# Shaping a minibinder against a Nocardia HNH endonuclease

The target is an HNH endonuclease from Nocardia, or possibly one domain of it. Its binding site spans several helices and adjoining loops, one rich in glycine. All structures and binding outcomes here come from computation, not from laboratory measurement.

Target sequence: MSTDRDRVAEVLSRIDAANARIERTGELGEQVGGGRAPSRSATFKCASADLHIATQARNQLLIDMVGDAESVPAELAAQLRMTGRHAASVLQIARTGTEQLQRHTFGFITTK

Starting minibinder, 78 residues: QYYFYQFVQRLFRIIKEIIGSPNNRNAEQNMEFLEEIEADFEEKMRKADGSEAKKVMKKYLKNLLQLMKLAIDEAEDN

Co-folded model of the target and the binder:
Amino acid sequence: MSTDRDRVAEVLSRIDAANARIERTGELGEQVGGGRAPSRSATFKCASADLHIATQARNQLLIDMVGDAESVPAELAAQLRMTGRHAASVLQIARTGTEQLQRHTFGFITTK
Amino acid sequence: QYYFYQFVQRLFRIIKEIIGSPNNRNAEQNMEFLEEIEADFEEKMRKADGSEAKKVMKKYLKNLLQLMKLAIDEAEDN
């Protein structure tokens, strides 16, 4: 449906933007700066937090679009740029995960 | 009993090392979460006895295993 396609595009755009900001810092990996790992900059921390929020939004969209299905259809996982295993892990947390892990994964408790 | 508790504590340490890699884009948020649930685990274990202690250990083992699976799957999707 076109509305779902727009929601998917928005969430993936937010993830891409956050990743691009993280990558522009040059702070990823132990080999950055010739083996000298810098402290994480404010820009990196903000972009990483934005990535977390966008990831939660993608996870929210996944459980919204999967509805009551027993498993995540391969087409849906592909639309969200997730492997089937990744999508299945997210769905498992939504349905049988602890409240603590649900808040971390989705930003809210999914079984209430 | 005591061996199960030590196993859960060891699992916390192992998962911190996996999640805390400097290559992990979400290390800060995942580490903050992991430290929060570790503190909660220790507080609940201090107060629990008997069957309550067993329930607490099972809950936090479930938390840790699900988090570890999610973190590994997220890393593969980079």

Each mutant is made from the current lead, initially the starting design, and compared with it. Replaced residues always belong to the binder, and replacements carry forward only when a mutant takes the lead.

## 1. F33->D

Can aspartate stand in for F33, which rests against target Q100, L101 and H104? The mutant ranks about the same. D33 hydrogen-bonds to target H104, perhaps offsetting the lost packing.

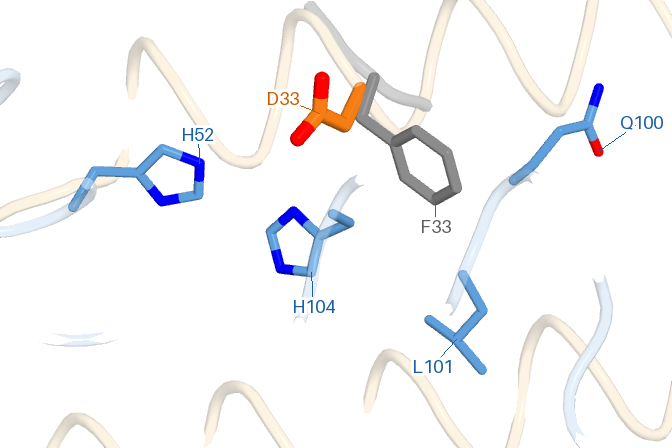
F33->D near target Q100, L101 and H104, with the old side chain gray, the new one orange and target residues blue. Here and below, any dashes link polar atoms that lie close in one sampled model; some don't hold up in repeat predictions, and the text doesn't count them.

## 2. N63->S

What if N63, hydrogen-bonded to target T98 and Q100, shrinks to serine? Predicted affinity holds steady. S63 only grazes target T98 and L101, suggesting the asparagine's bonds are dispensable.

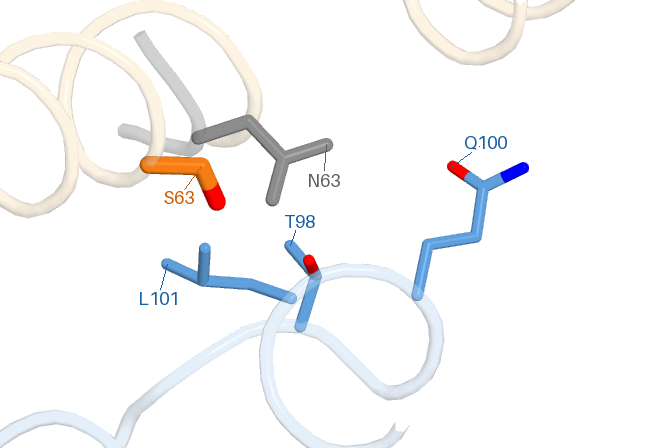
N63->S beside target T98, Q100 and L101.

## 3. E28->I + Q29->N + I37->T

E28 touches target K45, Q29 target A49 and H52, and I37 target Q100. Does replacing all three matter? The ranking hardly moves. I28 meets target R40 and F44 and N29 hydrogen-bonds to target S48, possibly compensating as T37 loses contact.

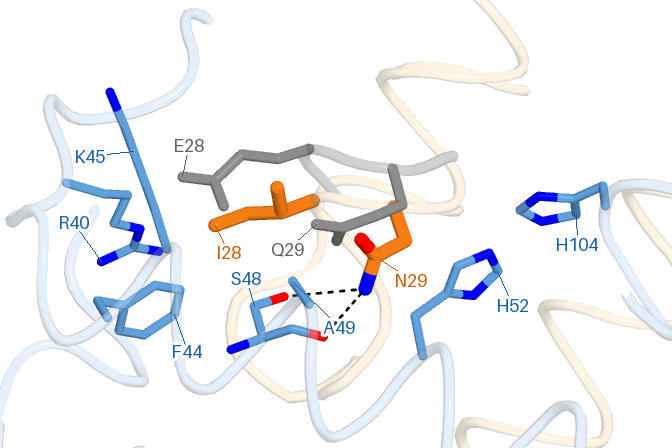
E28->I and Q29->N near target R40, F44, S48 and H52.

## 4. Q66->E + L67->I + D77->Y

Q66 and L67 lie against target L101, while D77 hydrogen-bonds to target T83 and H86. How does their helix take these replacements? The predicted loss is large. Y77 trades those bonds for contact with target R81, and I67 scarcely reaches target L101. Either could be responsible, but neither is isolated.

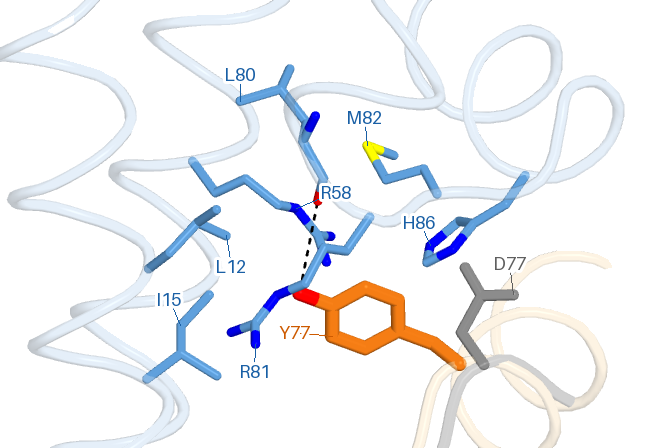
D77->Y near target R81, M82 and H86.

## 5. D40->E

What does lengthening D40, hydrogen-bonded to target Q100, do? Predicted affinity increases, making this the current lead. E40 keeps the bond, while binder E28 gains a salt bridge to target R40. The extra reach may let the helix settle differently.

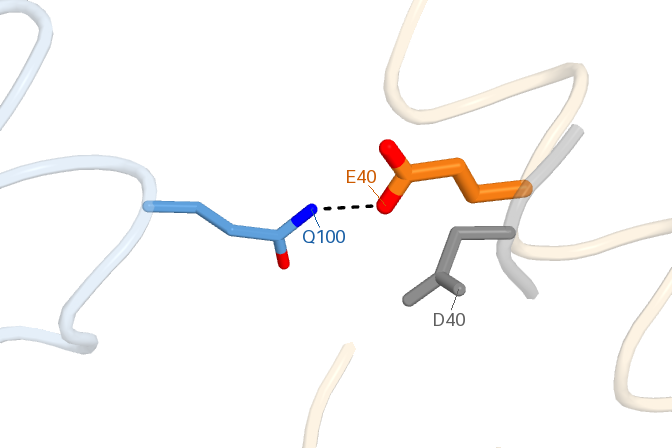
D40->E beside target Q100.

## 6. K69->E

K69 hydrogen-bonds to target S89. What follows from reversing its charge? The mutant ranks worse. E69 keeps that bond, so the cost may be repulsion from the binder's own D73, one helical turn away.

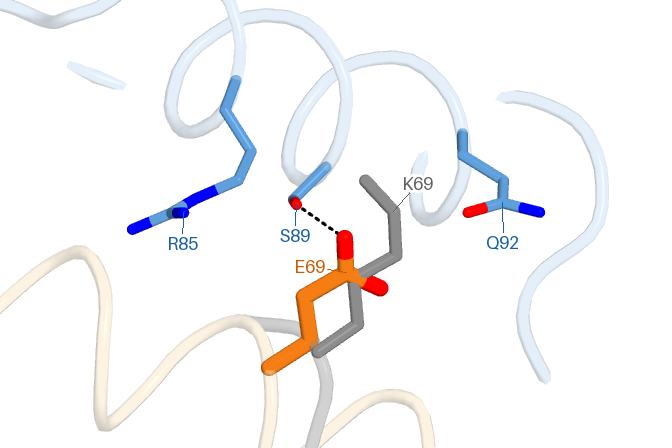
K69->E near target R85, S89 and Q92.

## 7. V8->G + R25->K + F33->A

V8 has no stable target contact, R25 forms a salt bridge with target E23, and F33 covers target Q100, L101 and H104. What if all three shrink? Predicted affinity is essentially unchanged. A33 retains only target H104. K25 loses the bridge but hydrogen-bonds to target N19 and S48, which may compensate.

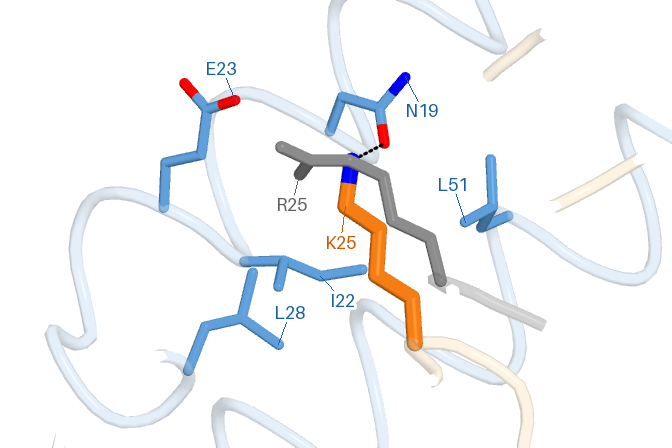
R25->K among target N19, I22, E23, L28 and L51.

## 8. Q66->E + D73->A + E74->Q

Q66 touches target L101, D73 and E74 touch target H86, and D73 also bonds to target R85 and S89. How does redistributing charge fare? It brings a predicted gain and becomes the current lead. Packing against target L101 and H86 persists, although A73 gives up the salt bridge and hydrogen bond. Less crowding of acids at the helix end may help, but no single replacement can be credited.

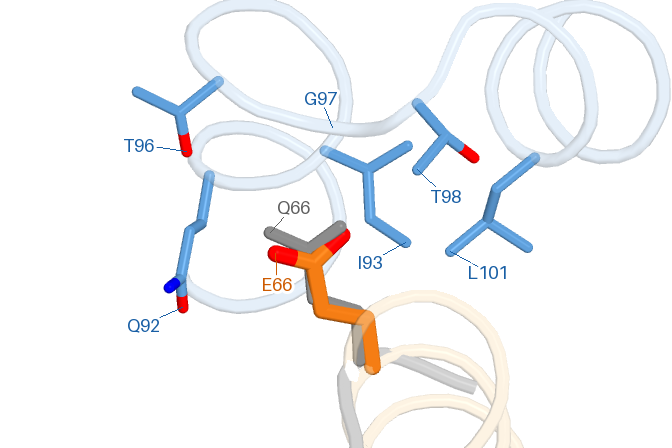
Q66->E near target T96, T98 and L101.

## 9. R25->K

R25 pairs with target E23 and touches target N19 and L28. Does switching to lysine alone make a difference? The mutant ranks level with the lead. K25 preserves these contacts, suggesting either positive side chain serves.

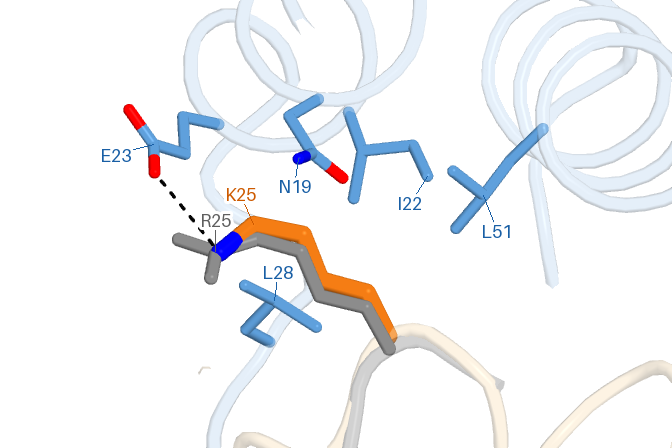
R25->K beside target N19, E23 and L28.

## 10. G20->E + M31->L + N63->S

G20's backbone bonds to target Q31 and V32, M31 touches target V32 and G33, and N63 bonds to target T98 and Q100. What comes of changing them together? The modelled interaction stays about as strong. S63 keeps its bonds, E20 merely leans on target V32, and L31 disengages. The contacts do not explain why those losses cost so little.

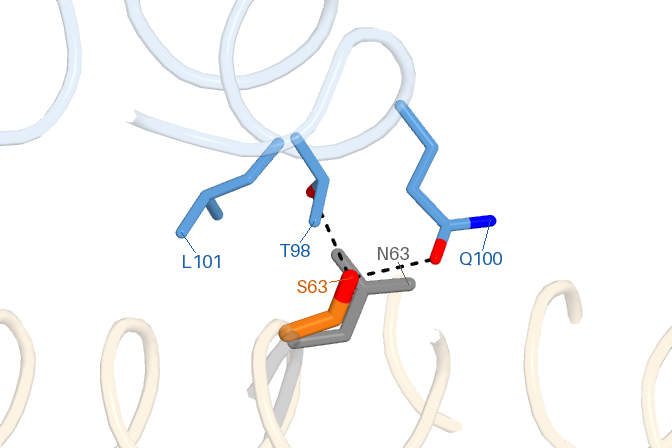
N63->S near target T98, Q100 and L101.

## 11. F33->I + E35->D

F33 sits against target Q100, L101 and H104, while E35 brushes target G33. How do a branched side chain and a shorter acid compare? Predicted affinity decreases. I33 loses target L101, D35 has no lasting contact, and binder G20 loses its backbone bonds. Aspartate and alanine at 33 also lost L101 without penalty, so that alone is an unlikely cause.

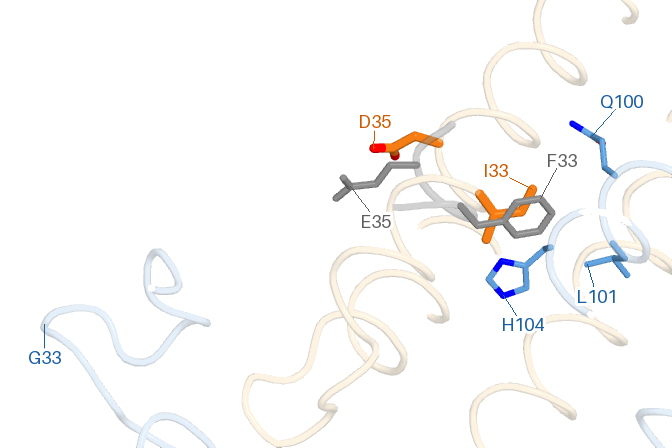
F33->I and E35->D with target G33, Q100, L101 and H104.

## 12. G20->I + M31->L + K69->E

G20 and M31 hold the target loop around V32, and K69 now just skims target S89 and Q92. Where does this trio rank? About even with the lead. I20 shifts to target G35, R36 and A37, and L31 largely lets go. A salt bridge from E69 to target R85 may balance the lost contacts.

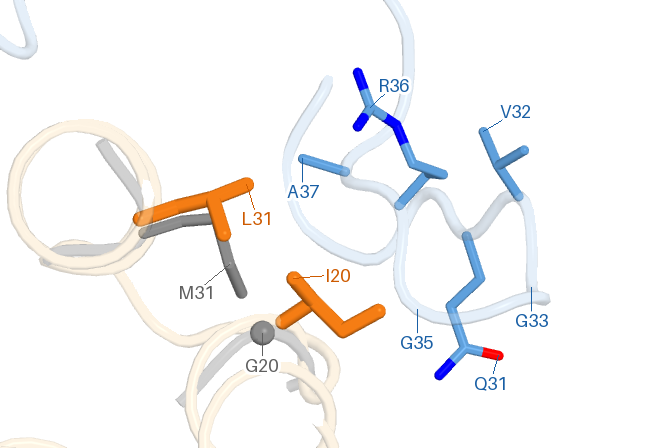
G20->I and M31->L along target V32, G33, G35, R36 and A37.

## 13. M31->L

What about replacing only M31, which touches target V32 and G33? There is no clear predicted gain or loss. L31 retains target V32, so a similar hydrophobic side chain seems adequate.

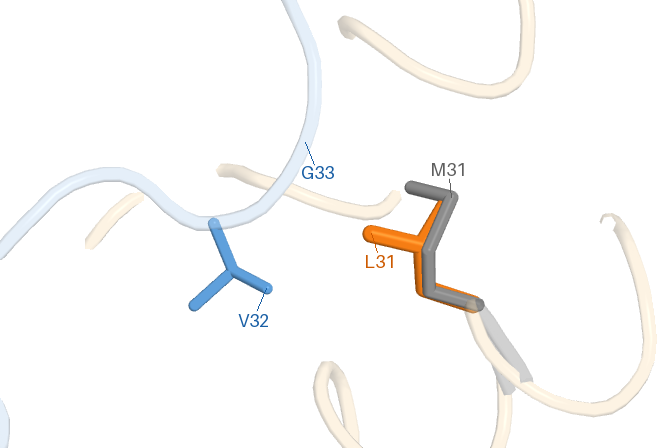
M31->L beside target V32 and G33.

## 14. P22->Q + E35->P + L70->V

P22 nestles against target G29 through Q31, E35 grazes target G33, and L70 meets target I93. What happens when all three change? The mutant is expected to be a much weaker binder. Q22 leaves the target loop, and the shorter V70 hardly reaches target I93. Proline at 35 may also distort its helix, so the blame cannot be assigned.

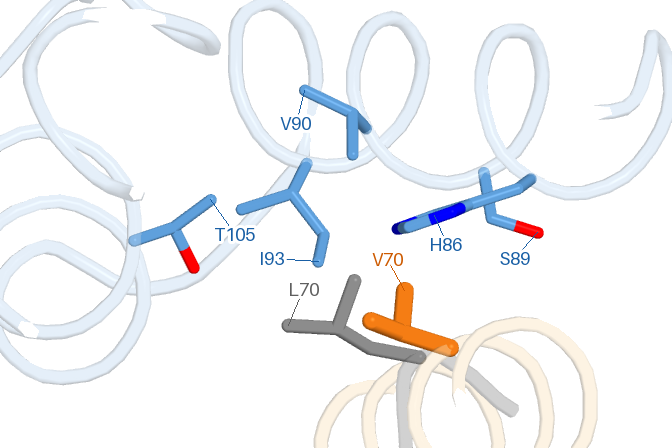
L70->V near target S89, V90 and I93.

## 15. E32->L + N63->S

E32 has no consistent target partner, while N63 bonds to target T98 and Q100. How does this pair perform? The modelled interaction gets stronger, and the mutant becomes the current lead. S63 keeps those bonds, L32 stays out of contact, and binder N26 gains a hydrogen bond to target T55. Serine was neutral earlier, hinting at an indirect effect of leucine, though the backgrounds differ.

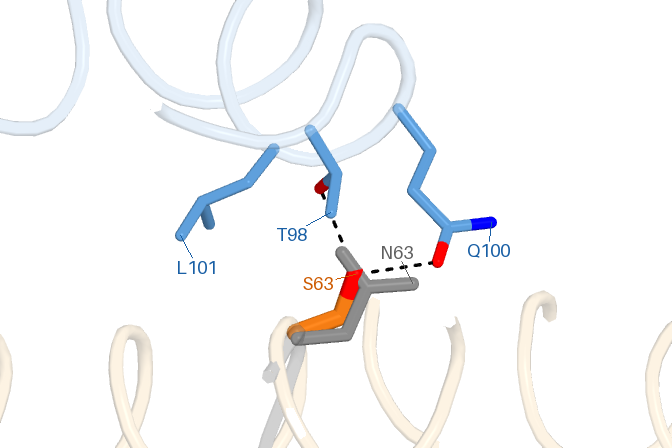
N63->S with target T98, Q100 and L101.

## 16. G20->I + K69->E

G20 bonds backbone to backbone with target V32, and K69 brushes target S89. Does replacing them shift the ranking? Not appreciably. I20 touches target G33, and E69 pairs with target R85. Glutamate may be tolerable now because binder D73 is gone.

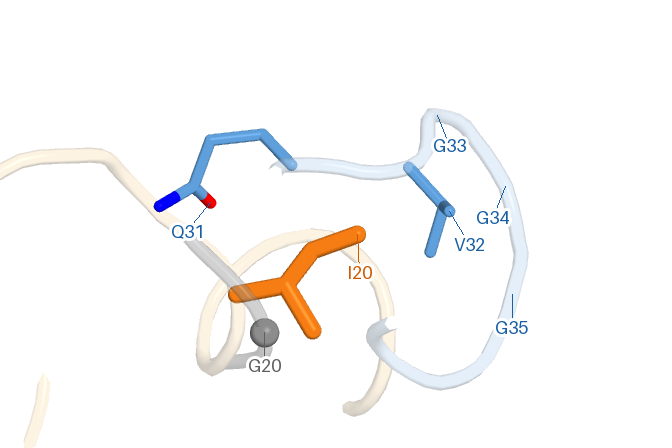
G20->I beside target Q31 through G35.

## 17. G20->I + N26->H

G20 and N26 hydrogen-bond to target V32 and T55, respectively. What do bulkier residues bring? Predicted affinity stays similar. I20 lies along target G35 through A37, and H26 against target L51 and T55, apparently an even exchange of hydrogen bonds for packing.

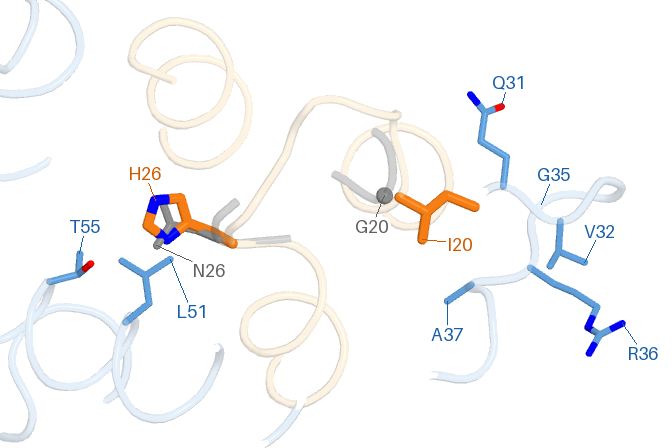
G20->I and N26->H near target G35, R36, A37, L51 and T55.

## 18. R25->K + S51->K

R25 pairs with target E23, whereas S51 makes no sustained contact. What if both become lysine? The mutant ranks alongside the lead. K25 keeps the salt bridge and K51 finds no partner, which probably explains the tie.

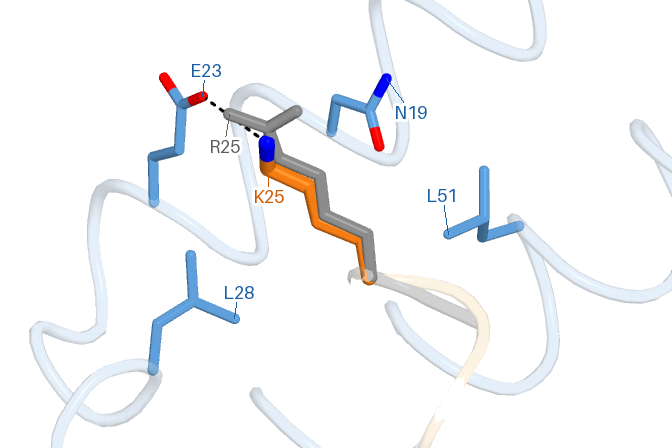
R25->K near target N19, E23 and L28.

## 19. E28->Y + F33->L

E28 pairs with target R40 and touches target F44 and S48, while F33 covers target Q100, L101 and H104. Does moving the aromatic ring matter? Predicted affinity changes little. L33 keeps target L101 and H104. Y28 spreads over target P38, R40, F44 and K45, perhaps making up for the salt bridge.

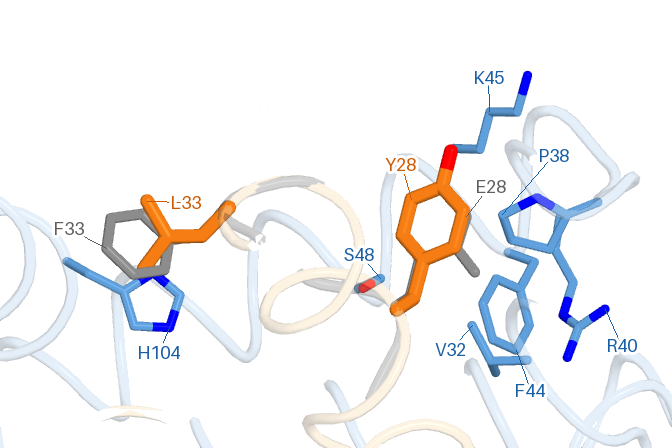
E28->Y and F33->L with target P38, R40, F44, K45 and H104.

## What this target wants from a binder

The best design is mutant 15, which ranks far better than the start and has a confidently predicted interface. It carries E32->L + D40->E + N63->S + Q66->E + D73->A + E74->Q.

Final sequence: QYYFYQFVQRLFRIIKEIIGSPNNRNAEQNMLFLEEIEAEFEEKMRKADGSEAKKVMKKYLKSLLELMKLAIAQAEDN

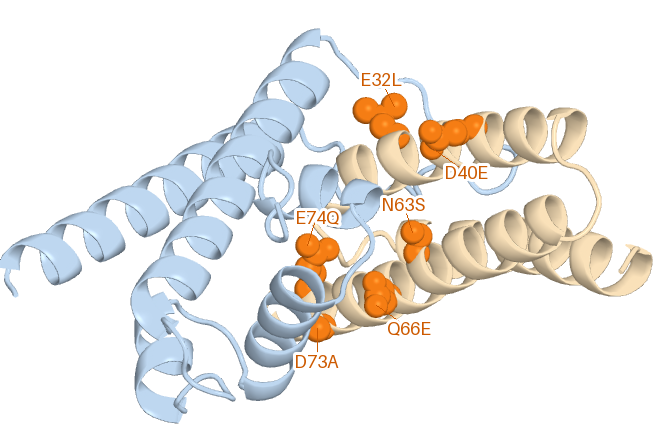
The final complex, with the target pale blue, the binder pale orange and side chains that differ from the start as orange spheres.

The predictions favor keeping binder L67 and L70 against the hydrophobic target residues L101 and I93, binder D77 hydrogen-bonded to target T83 and H86, and binder P22 against the glycine-rich loop. The largest predicted losses involve these positions, though always in combined mutants.

Around that core, they favor polar partners for polar target residues: a positive side chain at binder 25 near target E23, and a small hydrogen-bonding one at 63 near target T98 and Q100. Glutamate at 40 is the only isolated predicted gain, although its bond to target Q100 is absent from the final interface. Removing acids at binder 32, 73 and 74 accompanies the other gains. Binder positions 20, 28 and 31 accept alternatives, as 33 often does.

The predictions argue against glutamate at binder 69 while D73 remains, and against F33->I + E35->D. They also disfavor combinations that put β-branched residues in place of the core leucines, tyrosine at 77 or proline within the second helix.